Engineer: The target is the uncharacterized protein aq_1176 from Aquifex aeolicus: MATKAIPKEQWEKYFDNLSKNLPAVEVQLEVVDKEIGDQVEVEYSPLLGLSYDPKDDVFEIQFRETHDHLIYHPKEIYVEEEDGKITTIEVVDKEGTRYILRIKPAIPLPE

The starting nanobody, numbered sequentially rather than by an antibody scheme, is: ELQLVESGGGLVQAGGSLTVSCAASGFPISGLYAGWSRQAPGKERELVAMIKIDGSIKYADTVEGRFTISRDNAKNTLYLQMNSLKPEDTAMYYCVALPFLTRGRSVPVRFYWGQGTQVTVSG

Predicted complex (target, then binder):
């Protein structure tokens, strides 16, 4: 349906609100580098939350059973929407590495 | 923090064999998507081989059938066995890794690179 860029000044609130109402979902992480290529994590993992910490300039992917994945110095964040729900979140860091979060099932937009 | 140190490079005759090693420290190699990239002088870096956490392997077309990637979890070390070497295999060989699926700690998700080991194929 539509891909939207989220303005950086809105990241903290956007992901806090998204995580506040987060249903039971799983996320598959894909990492794309222009040199190394495309690497897809094999399994979907239960998602606990997503957050952006402006003080440390880090995007966090919080998993229910294990640990956080930390993406430092994100430059751009895009969300892909289908039927008013989020299916994919893409984070691009300042080095150009793309982190693609595929979410199953799709989740509601933040308030 | 994850550190990667390559060794085993050197001078070898065309048609010969050489194994390069990458010692990982600060993170278990069993939790890494890891492999080898190479760069010849004046050229762009080229992915050579990658081994995923589940053991599946990808090779560049230019080395498939001649090179074998493997890992030894007990030694925390990644290997590249290079056979039937050609002068065009001459390059600096870099170990590269992406940490995935770590338990018990927050982890930066980015590619880590070693400083490289030189392989020179004469003839």

Analyst: All structures and binding effects here are computed, and none has been checked by experiment.

Engineer: In the binder's CDR3, L101 only grazes target H67 and H69. What does L101→N do?

Analyst: Predicted binding is about the same, so the starting design remains the template, our best so far. N101 makes a backbone hydrogen bond with target L70 in a different pose, with no evident advantage.

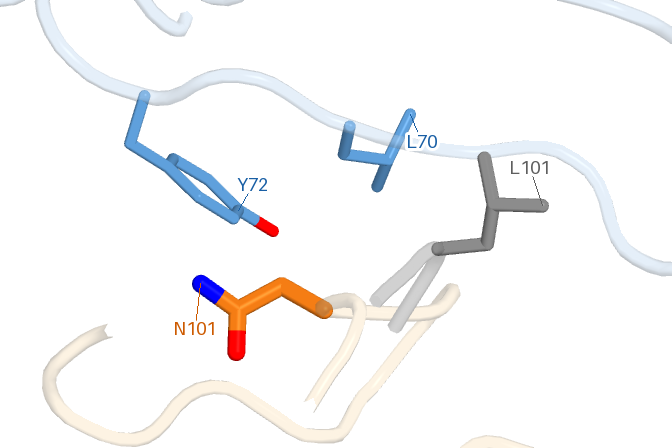
L101→N near target L70 and Y72, with the old binder laid onto the new pose, the old side chain gray, the new one orange and target residues blue. Here and below, any dashes link polar atoms that lie close in one sampled model; only those that persist from model to model count as bonds in the text.

Engineer: Its neighbor F100 rests against target L29 and V31. How about F100→K?

Analyst: The calculation has no real preference, and the template stays. This candidate cannot be placed reliably, so contacts do not explain why replacing the ring with a charge makes so little difference.

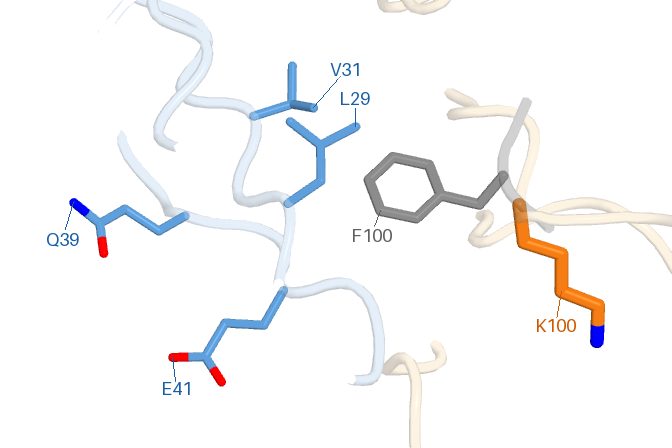
F100→K with target L29, V31, Q39 and E41.

Engineer: V109 in CDR3 touches target H69 and Y99, and its backbone hydrogen-bonds to L70 and Y99. What about V109→L?

Analyst: It is predicted to boost binding and becomes the template. Leucine keeps those bonds and packs against target L29, I71 and Y99, while binder F100 gains contact with F63 and a backbone hydrogen bond to H69. The longer side chain probably fills this hydrophobic patch better.

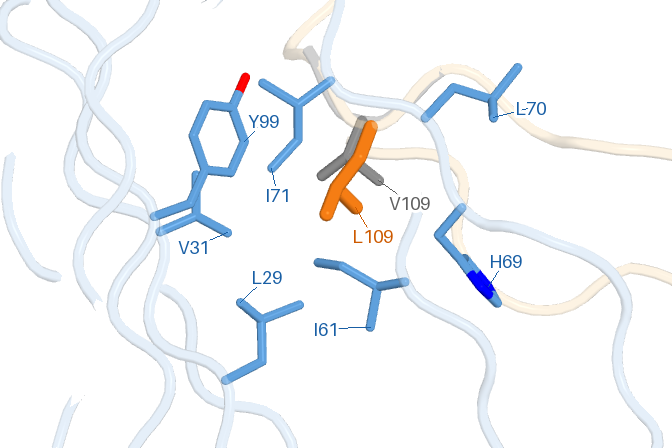
V109→L among target L29, H69, L70, I71 and Y99.

Engineer: Take T102→P/L109→A, which changes that leucine and a CDR3 threonine brushing target T66 and H67.

Analyst: The calculation strongly disfavors it, and no dependable pose emerges. Alanine probably leaves the patch underfilled, although proline could also distort the loop.

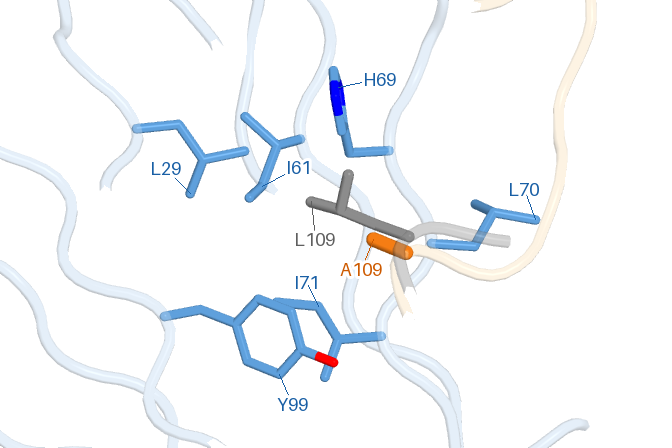
L109→A with target L29, I71 and Y99.

Engineer: Binder F100 now touches target L29, V42, F63 and H69, and L109 still meets L29, I71 and Y99. How does F100→N/L109→M fare?

Analyst: This pair is predicted to diminish binding. Its placement is uncertain. Losing the aromatic surface is a plausible cause, but methionine's effect cannot be separated out.

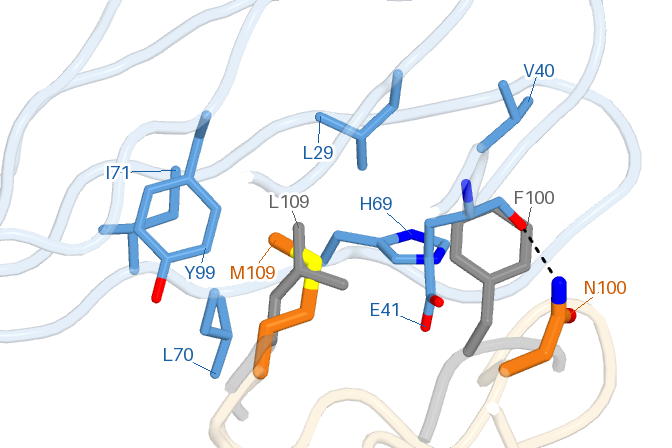
F100→N/L109→M with target L29, H69, I71 and Y99.

Engineer: V107 in CDR3 pairs its backbone with target D68 and L70 and leans on H69. And V107→L?

Analyst: It is probably disfavored. Leucine keeps those interactions and reaches target H67, but the pose shifts and binder F100 loses V42 and F63. The local gain may come at the expense of packing elsewhere.

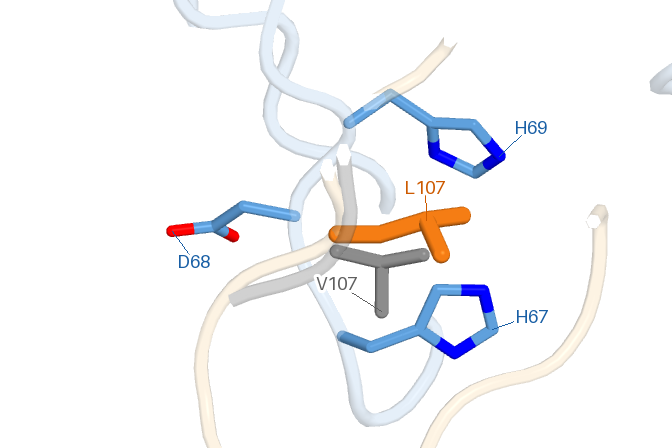
V107→L beside target H67, D68 and H69.

Engineer: Suppose the ring lying against target L29, V42, F63 and H69 changes too, in F100→Y/V107→L.

Analyst: That comes out about level with the template, which stays. Y100 packs against target V42, H67 and H69, with backbone hydrogen bonds to both histidines. However, binder L107 loses its backbone pairing and L109 loses target I71, so gains and losses may cancel.

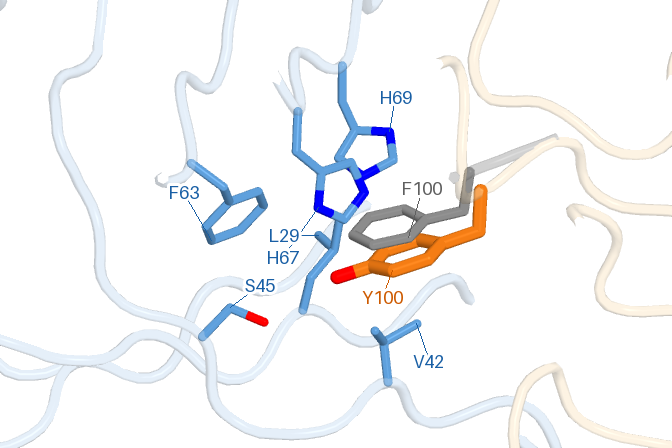
F100→Y with target V42, F63, H67 and H69.

Engineer: In CDR1, Y33 lies on target V40 and V42. What happens with Y33→H?

Analyst: Binding is predicted to diminish. There is no trustworthy pose to inspect, but a smaller, more polar ring may suit those valines poorly.

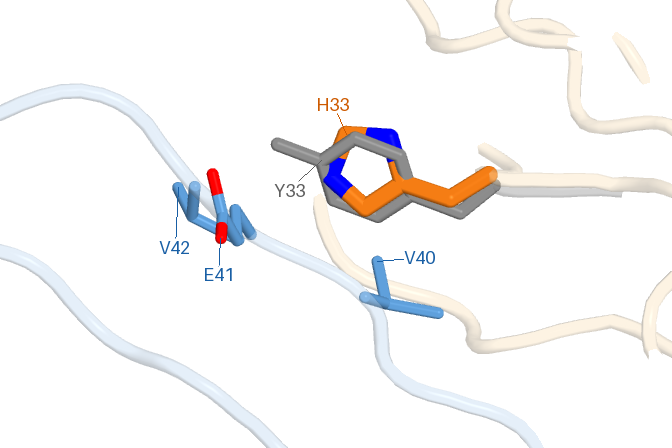
Y33→H near target V40, E41 and V42.

Engineer: What about Y33→F/F100→W, changing both the ring on those valines and the ring on target L29, V42, F63 and H69?

Analyst: The calculation favors it, and both substitutions enter the template. F33 keeps the valines, while W100 keeps its predecessor's packing partners and adds target H67. Binder V107 loses its bond to D68, and L109 loses I71. Broader aromatic coverage may outweigh those losses, though neither substitution can be credited alone.

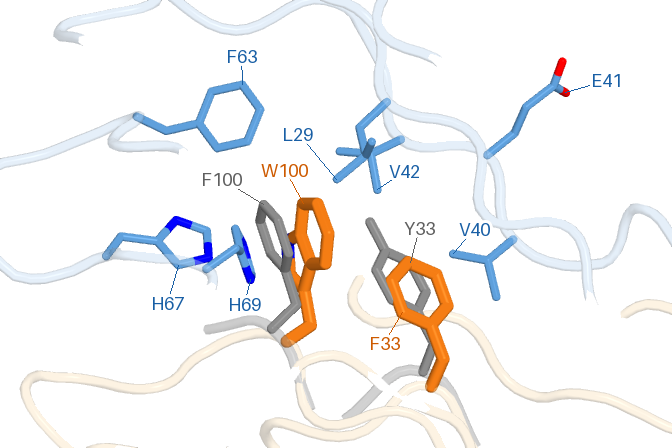
Y33→F/F100→W with target L29, V40, V42, F63, H67 and H69.

Engineer: Does F33→I matter, given that F33 covers target V40 and V42?

Analyst: Predicted binding hardly moves, so F33 stays. Isoleucine retains only V42, but binder K52 gains a hydrogen bond to the target's E41 backbone and K58 a salt bridge with D38. These may compensate for the missing ring.

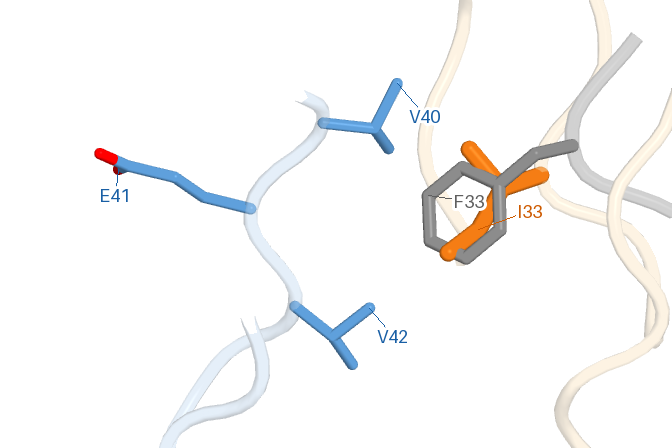
F33→I beside target V40, E41 and V42.

Engineer: Binder L109 now sits against target H69 and Y99, with its backbone bonds intact. What does L109→Y do?

Analyst: It is predicted to diminish binding sharply, leaving no reliable pose. Since leucine outperforms valine here, I infer that the site accepts a little extra bulk but not a long, rigid ring with a hydroxyl.

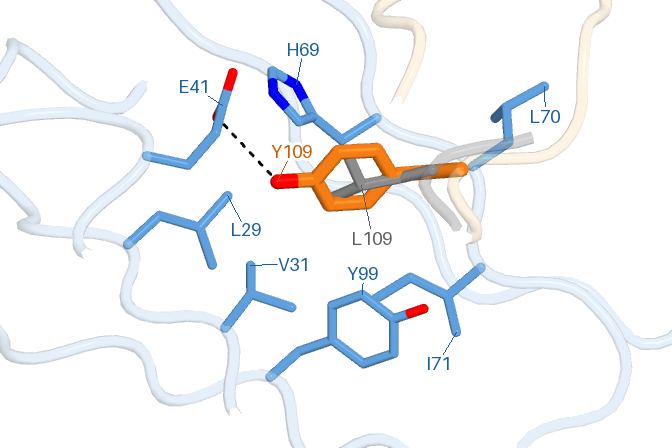
L109→Y among target L29, H69, I71 and Y99.

Engineer: And W100→F/L109→P? That replaces the same leucine and the tryptophan spanning target L29, V42, F63, H67 and H69.

Analyst: It is heavily disfavored, with no convincing placement. Proline lacks the backbone NH used in strand pairing, so it could break the link to target L70. Earlier templates accommodate F100, which makes proline the likelier cause, though it is not tested alone.

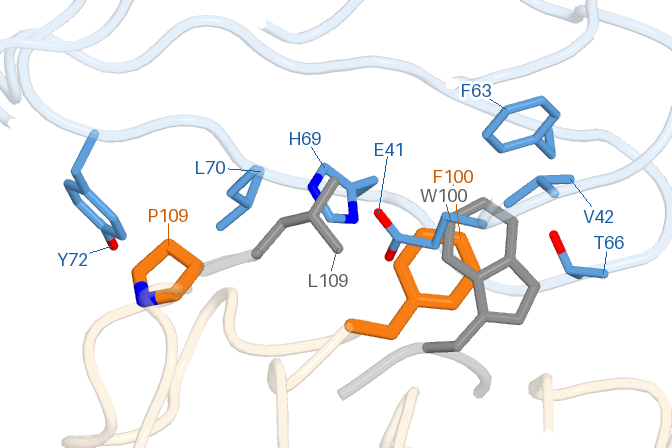
W100→F/L109→P with target V42, F63, H69 and L70.

Engineer: In CDR3, R103 makes a backbone hydrogen bond with target T66, and S106 skims L70. How about R103→P/S106→K?

Analyst: This candidate is predicted to boost binding and becomes the template. K106 forms a salt bridge with target E60 and packs along L70, while P103 gives up the T66 bond and just brushes H67. Lysine's hydrocarbon stem and charged tip seem well matched here, and proline may steady the loop. Either could contribute.

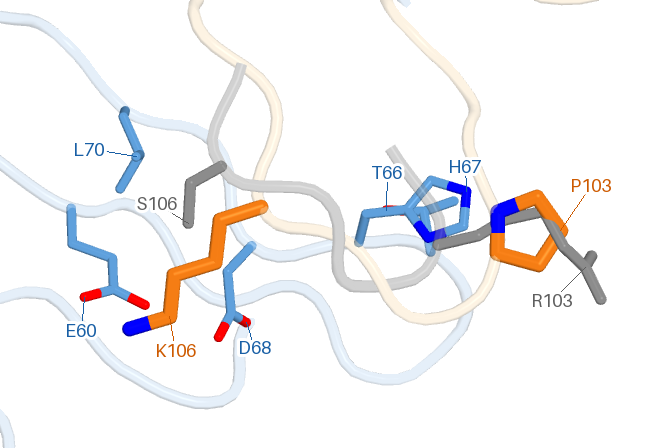
R103→P/S106→K with target E60, T66, H67 and L70.

Engineer: Binder F33 contacts target V40 and V42, while L101 lightly touches H67. What of F33→Y/L101→G?

Analyst: The calculation disfavors the pair. Tyrosine trades the valines for packing and a hydrogen bond at target E41, and glycine has no lasting contact. Binder D54 also approaches the like-charged target E43. Lost hydrophobic packing, repulsion and a looser loop are all possible causes.

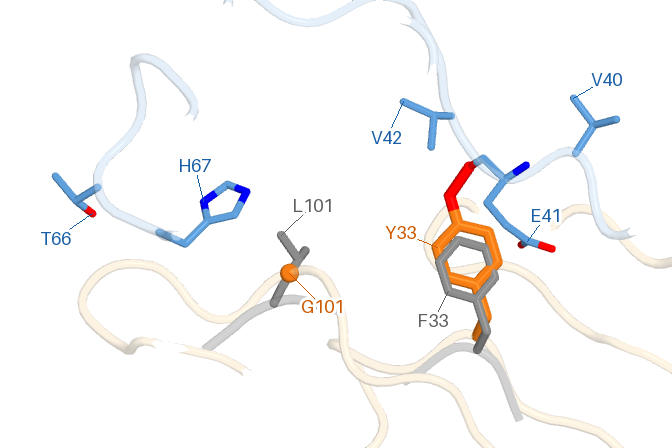
F33→Y/L101→G near target V40, E41, V42 and H67.

Engineer: K58 in CDR2 grazes target Q39, and V96 in CDR3 rests on I36. What does K58→N/V96→L bring?

Analyst: No appreciable change is predicted, and the template stands. N58 still grazes Q39, while L96 barely reaches I36. Binder F33 leaves the target valines but, along with M50, picks up Q39, perhaps an even trade.

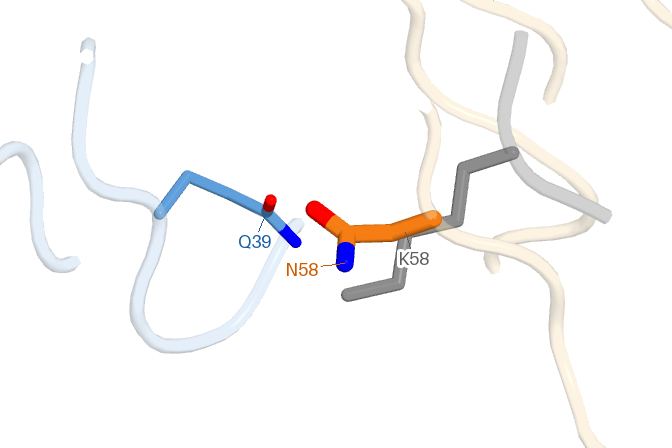
K58→N beside target Q39.

Engineer: Binder L101 and T102 both make only glancing contact with target H67. How does L101→G/T102→L compare?

Analyst: It is predicted to diminish binding. G101 skims target H67 and H69, L102 skims T66, and binder K52 even gains a salt bridge with E41, so the contacts do not explain it. Both candidates containing G101 are disfavored, which hints at a cost of flexibility.

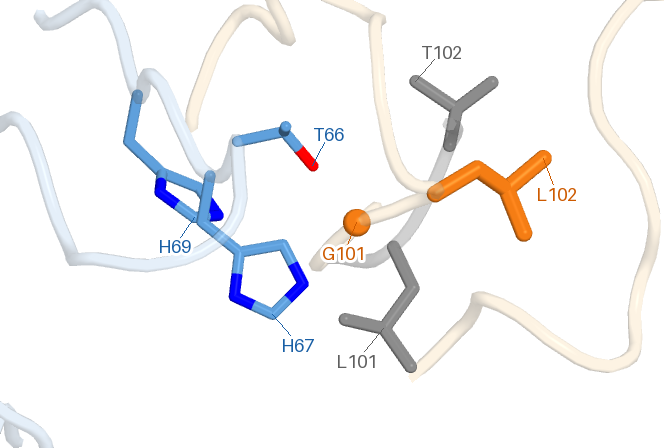
L101→G/T102→L with target T66, H67 and H69.

Engineer: In CDR3, L98 covers target V31, and V107 pairs with the L70 backbone. What about L98→G/V107→T?

Analyst: That is disfavored by the calculation. T107 adds hydrogen bonds to target D68 and H69, but G98 makes no stable contact and binder W100 loses L29. The polar gains may not repay the lost hydrophobic packing.

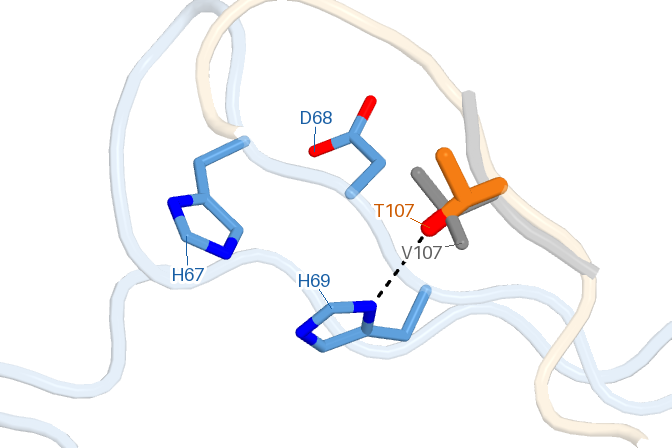
V107→T beside target H67, D68 and H69.

Engineer: G104→H/V107→S changes that same valine and a CDR3 glycine with no persistent target contact. What is the outcome?

Analyst: Predicted binding diminishes. H104 only brushes target T66, while S107 makes backbone bonds with D68 and L70, so the contacts offer no clear cause. The loop may need glycine's freedom to turn or valine's preference for an extended strand.

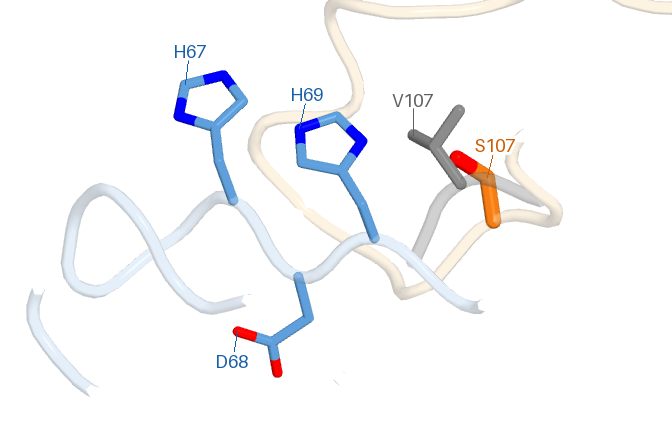
V107→S near target H67, D68 and H69.

Engineer: F111 in CDR3 spans target V31, D33, I36 and V40. How does F111→I fare?

Analyst: The calculation disfavors it. Isoleucine keeps D33 and I36 but loses V31 and V40, and binder F33 slips off its valines. The broad ring probably bridges a surface that isoleucine cannot.

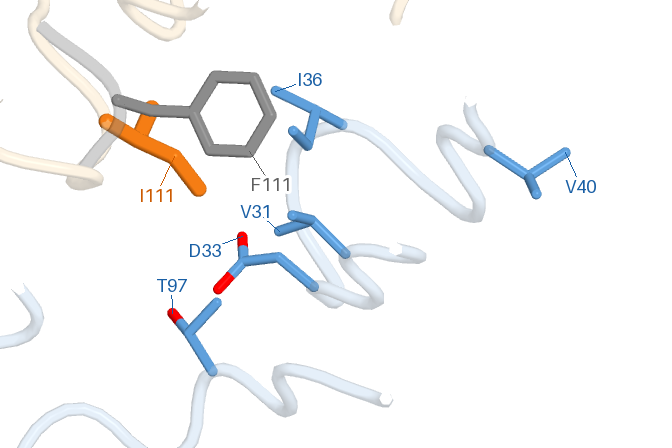
F111→I with target V31, D33, I36 and V40.

Engineer: Which design is best overall?

Analyst: The template carrying Y33→F/F100→W/R103→P/S106→K/V109→L is strongly favored over the start, with moderate confidence in its predicted interface. Its sequence is: ELQLVESGGGLVQAGGSLTVSCAASGFPISGLFAGWSRQAPGKERELVAMIKIDGSIKYADTVEGRFTISRDNAKNTLYLQMNSLKPEDTAMYYCVALPWLTPGRKVPLRFYWGQGTQVTVSG

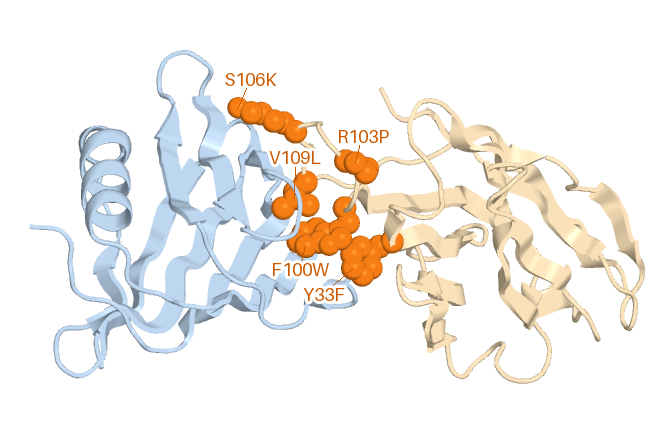
The final complex, with the target pale blue, the binder pale orange and side chains that differ from the start as orange spheres.

Engineer: What does this target want from a binder?

Analyst: The predictions favor a CDR3 that pairs its backbone with target L70 through positions 107 and 109 and covers the nearby hydrophobic surface. The clearest preferences, from single substitutions, are leucine at 109 against target Y99 and phenylalanine at 111 across V31, I36 and V40. Valine is probably the safest choice at 107.

Paired substitutions support tryptophan at 100 over target L29, V42, F63 and H69, together with phenylalanine at 33, where isoleucine does about as well. They also support lysine at 106 near target E60, together with proline at 103. Around these, binder L98 covers target V31, P108 meets Y72, and L47, V96 and W113 surround I36.

The predictions argue against tyrosine at 109, histidine at 33 and isoleucine at 111. Less directly, they warn against alanine or proline at 109 and glycine at 98 or 101. Added hydrogen bonds or salt bridges do not reliably improve predicted binding, especially when hydrophobic packing is lost along the way.